# Nanobody variants against a RelE/ParE family toxin

The target was a type II toxin-antitoxin system RelE/ParE family toxin from Eubacteriales.

Target sequence: MKYKLTITERAEELLDHILNYIVNQLKNPQAASNLMNEIEHIFDNLECSPEMYAYSEDIFLKSREYRKVVVPHYDYVIIFRIDDDSRTVYIVGFFHDLELYKNKL

Starting nanobody, numbered sequentially along its chain: QLQLQESGPGLVKPSETLSLTCTVSGGIALFFLGVWGWIRQPPGKGLEWIGHIDPKGTTKYNPSLENRVTISVDTSKNQFSLKLSSVTAADTAVYYCARGSRSHRHEDEPYFDYRGQGTLVTVSS

Computed backbone of the complex, before any changes:
């Protein structure tokens, strides 16, 4: 039975900033498309088996039961949580791997 | 803020191709996170799902129309389009472009949570 995947307004804003940077500042729309393909693959896995990804090692994020997944071939991470009662995965953030993202959630 | 705007000819001759474009405003991420569809309402009838497309170009079509329908997407312009070939008077309808959640991209007749204002297309000699 699949999980519903919901993207928060904040996560959508963060992703929009990333994609705008790649497309408009780096002038590389193909890289944005490739990034989105990897993100959608991760979303498919999250809909099927979201527990396959570990909790964040950051103590603050772990205490809120946030998990993270690194996007393959890119320096981006996805932060999410699972609500088992509603069988919903909430995507709560997208960040560059080197960002201090706990303060942006 | 999400906005959907249909554009295209309001009058199409029988046997020709109906062609519509939907322009999506509201951000790059919003376009990539949606599934984009076409629905229509013939005069005096209910809404009919035509088909939908995701940003990768994967389509699902109403089986009753699939031989005549092509939906395509242009991610560089945040646009998607409808072509319906070999039209007859039965294809006269108000056509709406619409957005649904990406989680419905593989379903027939998905729920669409946003749609444009619609455009009347009349098929007439």

All structures and outcomes here were computed predictions, not laboratory measurements.

## Round 1

The binder's edits were alanine 29 to valine in CDR1 and arginine 105 to tyrosine in CDR3. Ala29 had touched target Leu15 and Asp16, and Arg105 had formed a salt bridge with target Asp44. The variant was predicted to bind worse than the start, which remained the running best. It could not be placed reliably, so contacts offered no explanation.

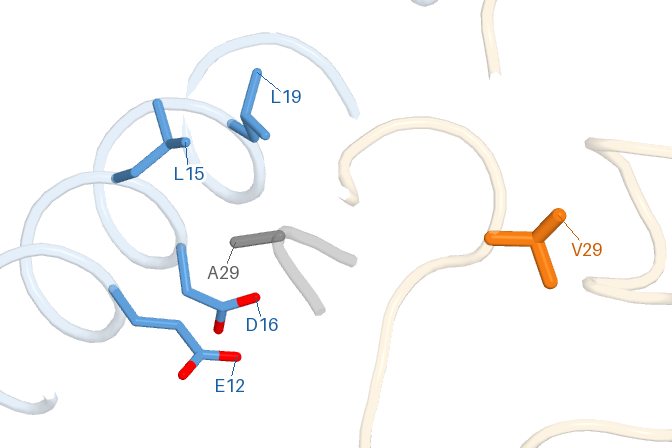
Alanine 29 to valine, overlaid on the earlier pose, with the old side chain gray, the new one orange, and target Glu12, Leu15, Asp16 and Leu19 blue. In every panel, a dashed line is a polar contact in that particular model; some don't hold up in repeat predictions, and the text doesn't count them.

## Round 2

In CDR1, leucine 30 went to glutamate and phenylalanine 32 to tryptophan. The old residues had rested against target Glu12 and Met36, respectively. Once both edits were introduced, predicted binding tightened, and this became the running best. Trp32 covered target Ser33 as well as Met36. Its broader ring may have outweighed placing Glu30 near the like-charged target Glu12, though neither edit was tested alone.

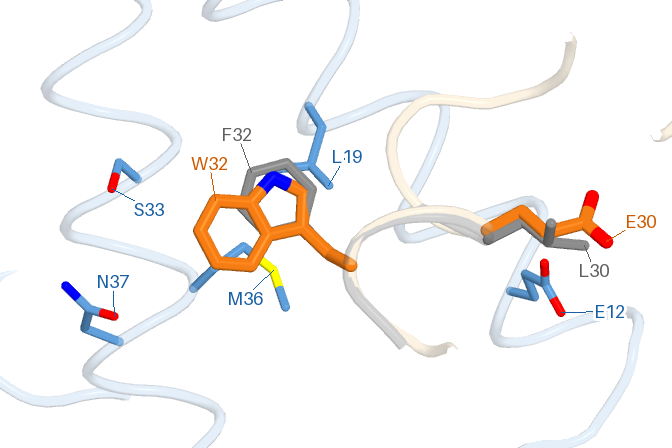
Leucine 30 to glutamate and phenylalanine 32 to tryptophan, with target Glu12, Ser33 and Met36.

## Round 3

The edits were isoleucine 28 to leucine and leucine 33 to glycine, both in CDR1. Ile28 had contacted target Asp16, Leu19, Asn20 and Val23, and Leu33 target Ile7, Glu12 and Leu15. In the prediction, this mutant looked like a step backward. The binder sat differently, with Leu28 making no lasting contact and Gly33 grazing target Met36 and Glu40. Lost hydrophobic packing may have unseated the loop.

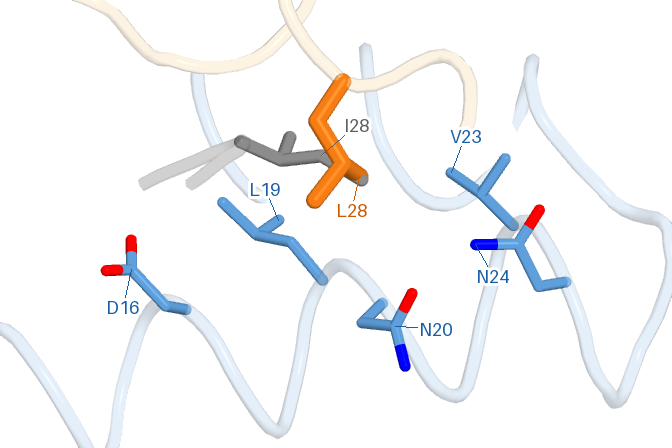
Isoleucine 28 to leucine, with target Asp16, Leu19, Asn20 and Val23.

## Round 4

Isoleucine 28 went to tryptophan and, in CDR3, arginine 102 to histidine. Ile28 had packed against target Leu19, Asn20 and Val23, while Arg102 had touched target Phe43 and bridged to Glu40, Asp44 and Glu47. The pair was predicted to reduce affinity. Trp28 lost target Asn20, and His102 kept its packing without the salt bridges, probably because histidine is shorter and mostly neutral.

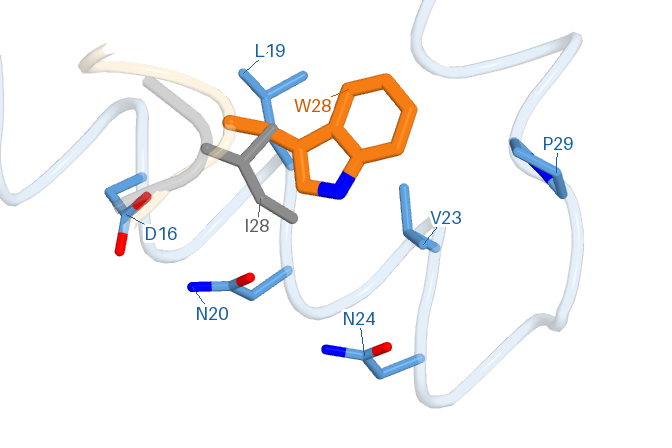
Isoleucine 28 to tryptophan, with target Asp16, Leu19, Asn20 and Val23.

## Round 5

Tryptophan 32 to valine came with arginine 105 to tyrosine. Trp32 had covered target Ser33 and Met36, and Arg105 had paired with target Asp44 and Glu47. With these edits, the modelled association deteriorated sharply. No dependable pose emerged, so the loss of a large ring and a positive charge was only a plausible cause.

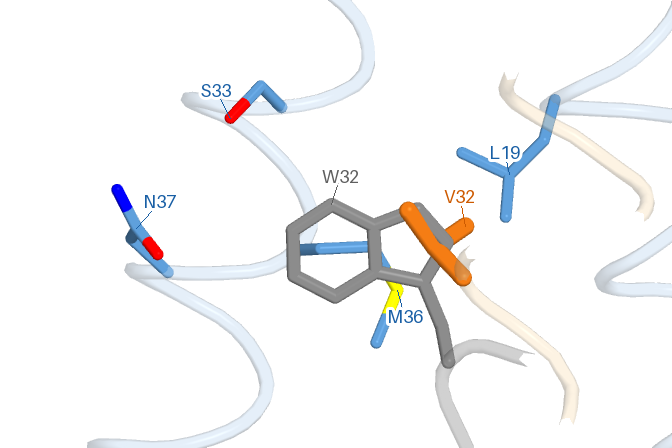
Tryptophan 32 to valine, with target Leu19, Ser33, Met36 and Asn37.

## Round 6

The edits were lysine 56 to histidine in CDR2 and arginine 105 to tyrosine. Lys56 had leaned on target Glu40, and Arg105 had bridged to target Asp44 and Glu47. Against the running best, the pair was predicted to give a better binder, and both edits were carried forward.

His56 hydrogen-bonded to target Ser33 and Glu40 and also touched Met36 and Asn37. Tyr105 held no consistent contact, and binder Arg102 lost target Phe43 and Asp44. The fit of histidine's compact, polar ring may have offset those losses.

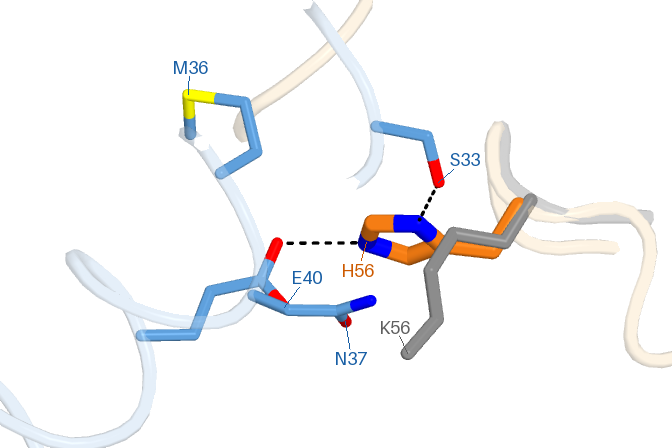
Lysine 56 to histidine, with the old binder overlaid on the new pose beside target Ser33, Met36, Asn37 and Glu40.

## Round 7

Glycine 27 went to leucine in CDR1, and tyrosine 105 back to arginine. Gly27 had only brushed target Asp16, and Tyr105 had lacked a stable partner. The computed comparison came out better, making this the running best. Leu27 lay against target Asp16, Arg105 bridged to target Glu40, Asp44 and Glu47, and binder Arg102 regained target Phe43. Both added packing and charge pairing could have contributed.

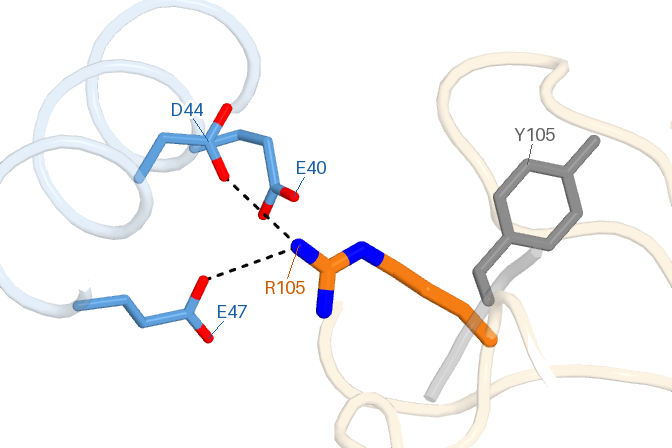
Tyrosine 105 to arginine, with target Glu40, Asp44 and Glu47.

## Round 8

The edits were arginine 102 to leucine and arginine 105 to asparagine. Both arginines had paired with the target's acidic helical patch of Glu40, Asp44 and Glu47. Once they were replaced, predicted binding became much weaker. Neither new residue engaged the target steadily, suggesting that these shorter, neutral side chains could not stand in for long, positive ones.

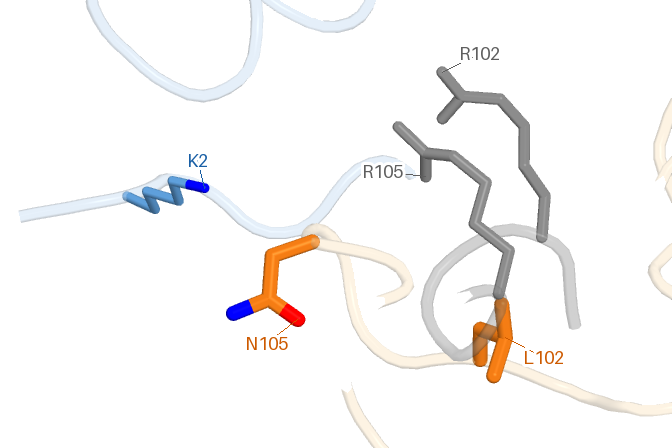
Arginine 102 to leucine and arginine 105 to asparagine, with the old binder overlaid on the new pose and target Lys2 drawn.

## Round 9

Leucine 33 to tyrosine accompanied arginine 102 to serine. Leu33 had touched target Ile7, Glu12 and Leu15, and Arg102 target Phe43 and the acidic patch. The modelled mutant looked like a long step backward. Tyr33 kept leucine's partners, but Ser102 had none, and binder Arg105 lost its bridge to target Asp44. Reduced charge pairing seemed the likelier cause.

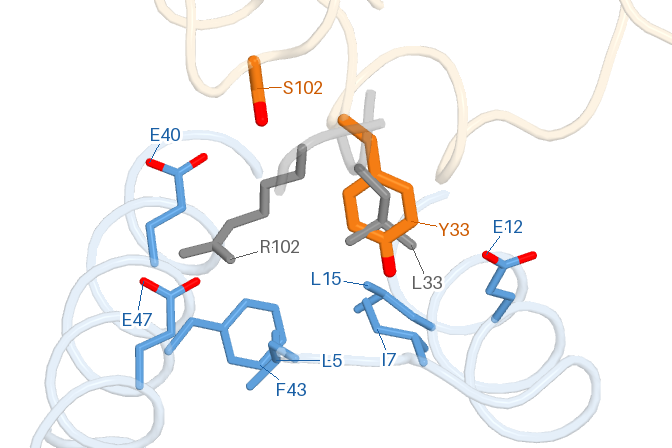
Leucine 33 to tyrosine and arginine 102 to serine, with target Ile7, Leu15, Glu40 and Phe43.

## Round 10

Tryptophan 32 and arginine 102 both went to tyrosine. The former had covered target Ser33 and Met36, the latter target Phe43 and the acidic patch. The prediction classed the pair as strongly affinity-reducing. The binder shifted: Tyr32 kept only target Met36, and Tyr102 lay against target Glu40 and Phe43. Aromatic packing apparently did not replace the salt bridges, and the smaller ring at 32 may have added to the cost.

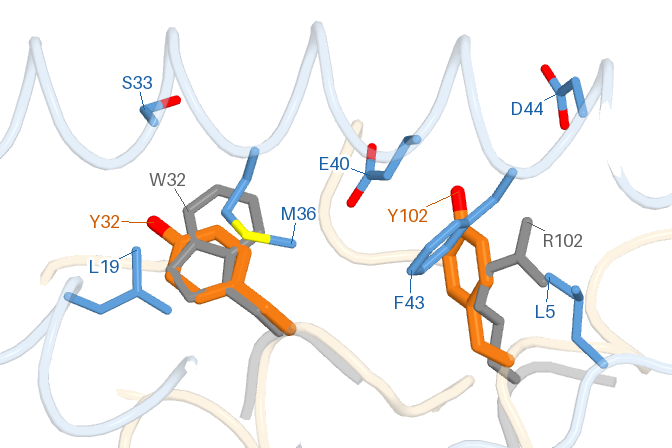
Tryptophan 32 and arginine 102 to tyrosine, with target Ser33, Met36, Glu40 and Phe43.

## Round 11

The edits were histidine 56 to aspartate and arginine 105 to histidine. His56 had touched target Met36, Asn37 and Glu40, and Arg105 the acidic patch. With this pair, predicted association worsened greatly. The binder had no reliable placement, though adding a negative charge and removing a positive one near target Glu40 could have caused repulsion.

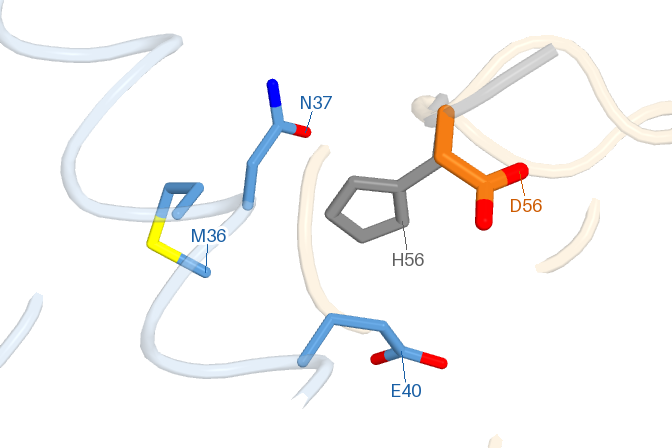
Histidine 56 to aspartate, overlaid on the earlier pose, with target Met36, Asn37 and Glu40.

## Round 12

Isoleucine 28 went to leucine and arginine 102 to glycine. Ile28 had contacted target Asp16, Leu19, Asn20 and Val23, and Arg102 target Phe43 and the acidic patch. Against the running best, the edits were predicted to leave a far poorer binder. Its position was too uncertain to read contacts from, but two anchoring loops may have been disturbed at once.

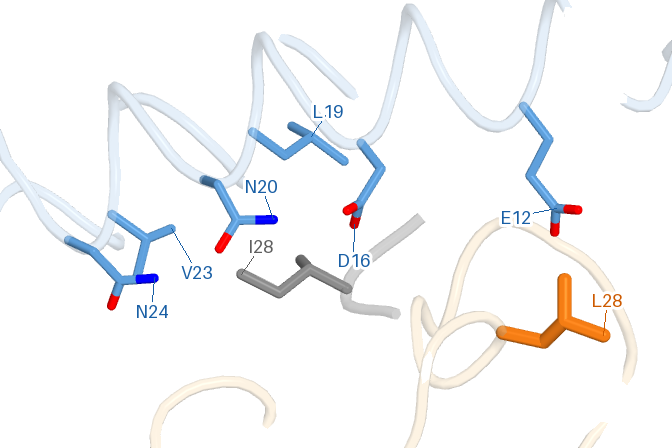
Isoleucine 28 to leucine, overlaid on the earlier pose, with target Asp16, Leu19, Asn20 and Val23.

## Round 13

Tryptophan 32 to tyrosine came with histidine 56 to serine. The old rings had together covered target Ser33, Met36, Asn37 and Glu40. Computed binding was far worse than for the running best. Tyr32 touched target Leu19 and Met36, while Ser56 scarcely reached target Asn37. Both CDR3 arginines remained, suggesting that charge could not make up for thinner packing here.

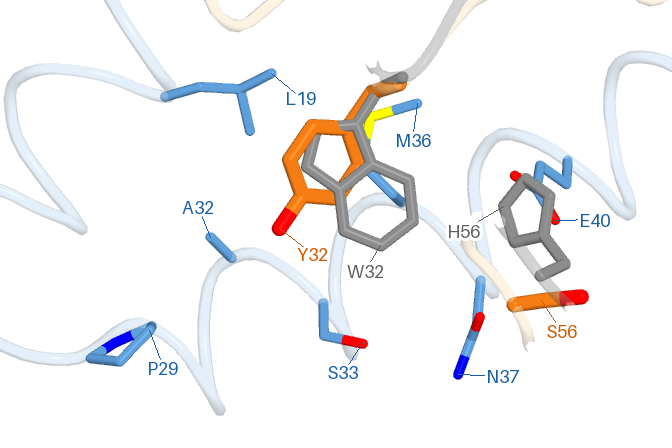
Tryptophan 32 to tyrosine and histidine 56 to serine, with target Leu19, Ser33, Met36, Asn37 and Glu40.

## Round 14

In CDR2, histidine 56 went to lysine and lysine 60 to arginine. His56 had rested on target Met36, Asn37 and Glu40, whereas Lys60 had no regular partner. Once edited, the nanobody became a weaker binder in the prediction. Lys56 kept only target Glu40, and Arg60 found no lasting contact, so narrower coverage at 56 was the likelier reason.

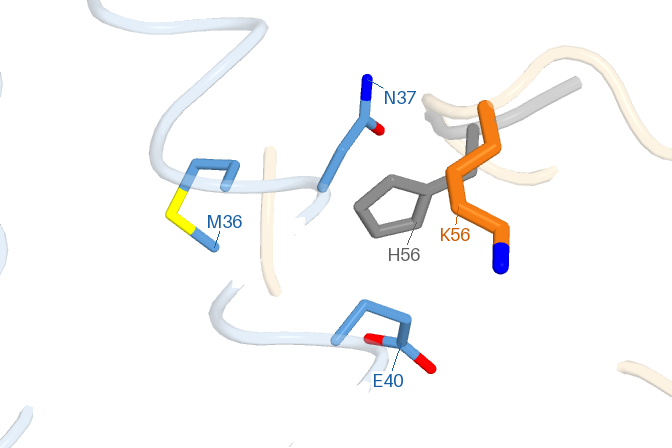
Histidine 56 to lysine, with target Met36, Asn37 and Glu40.

## Round 15

The edits were tryptophan 32 to glutamate and arginine 102 to alanine. Trp32 had lain on target Ser33 and Met36, and Arg102 had engaged target Phe43 and the acidic patch. As modelled, the mutant looked like a major setback. No trustworthy pose was available to explain it, although less bulk and more negative charge probably suited this acidic surface poorly.

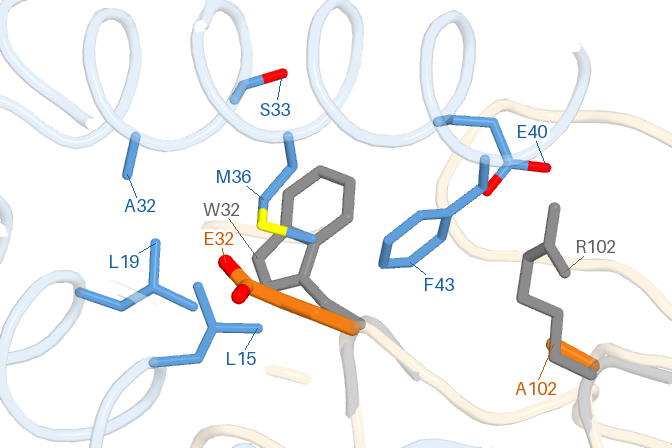
Tryptophan 32 to glutamate and arginine 102 to alanine, overlaid on the earlier pose, with target Ser33, Met36, Glu40 and Phe43.

## Round 16

Isoleucine 28 went to serine and arginine 102 to tyrosine. Ile28 had nestled against target Leu19, Asn20 and Val23, and Arg102 against target Phe43 and the acidic patch. The variant was classed as greatly reducing predicted affinity. Its placement was unresolved, leaving lost hydrophobic contact and lost charge as conjectures.

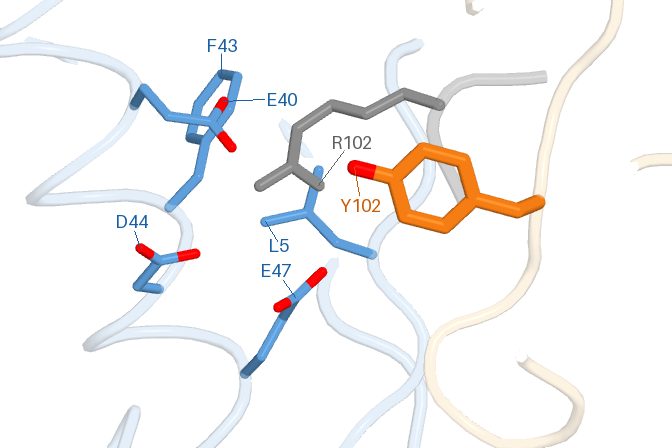
Arginine 102 to tyrosine, overlaid on the earlier pose, with target Glu40, Phe43, Asp44 and Glu47.

## Round 17

Alanine 29 to valine accompanied arginine 102 to tyrosine. Ala29 had touched target Leu15 and Asp16, and Arg102 target Phe43 and the acidic patch. With both edits, the computed association fell off steeply.

Val29 added target Glu12 and Leu19, while binder Leu33 lost target Glu12 and Leu15. Tyr102 touched target Leu5, Glu40 and Phe43 and hydrogen-bonded to target Asp44 and the Glu40 backbone. These gains apparently did not repay the lost salt bridges and Leu33 packing.

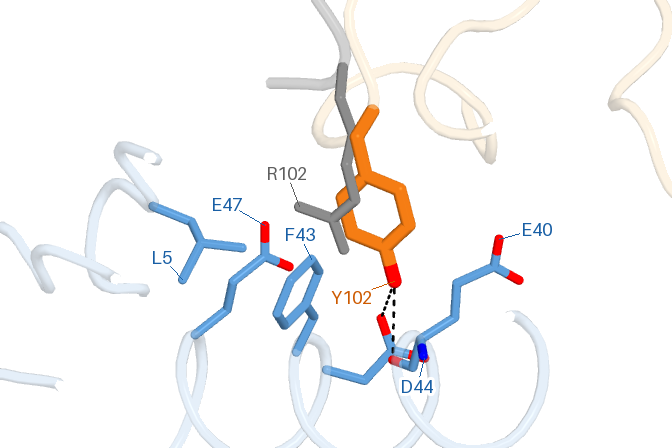
Arginine 102 to tyrosine, with target Leu5, Glu40, Phe43 and Asp44.

## Round 18

The edits were histidine 56 to serine and arginine 102 to tyrosine. His56 had covered target Met36, Asn37 and Glu40, and Arg102 target Phe43 and the acidic patch. Against the running best, a much poorer binder was predicted. Ser56 merely grazed target Glu40, and Tyr102 kept only target Phe43, so both edits probably loosened the hold on this helix.

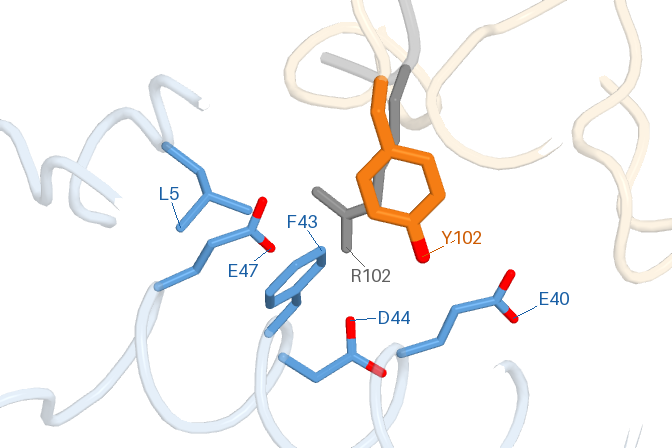
Arginine 102 to tyrosine, with target Glu40, Phe43, Asp44 and Glu47.

## The overall best and what the predictions favored

The round 7 design ranked highest and was predicted to bind far better than the start, with moderate confidence in its interface. It carried glycine 27 to leucine, leucine 30 to glutamate, phenylalanine 32 to tryptophan and lysine 56 to histidine.

Final sequence: QLQLQESGPGLVKPSETLSLTCTVSGLIAEFWLGVWGWIRQPPGKGLEWIGHIDPHGTTKYNPSLENRVTISVDTSKNQFSLKLSSVTAADTAVYYCARGSRSHRHEDEPYFDYRGQGTLVTVSS

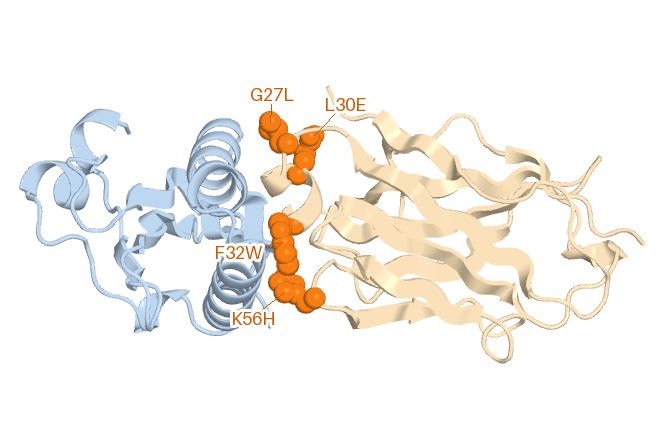
The final complex, with the target pale blue, the binder pale orange and side chains that differ from the start as orange spheres.

Because edits always came in pairs, preferences at single positions remained inferences. The predictions most consistently favored arginine at binder position 102, supported by Arg105, facing target Glu40, Asp44 and Glu47. Every variant lacking Arg102 ranked lower, whereas one lacking Arg105 improved. Around target Met36, they favored a broad aromatic tryptophan at binder position 32 and a compact, polar histidine at 56.

Along the target helix from Glu12 to Val23, the favored binder offered aliphatic Leu27, Ile28, Ala29 and Leu33, with the backbones of 28 and 29 hydrogen-bonded to target Asp16. Binder Glu30 and Asp54 sat near like charges and were never shown to help. The predictions argued against removing positive charge at 102, shrinking the side chains at 32 and 56 or making them acidic, and replacing Ile28, even with leucine.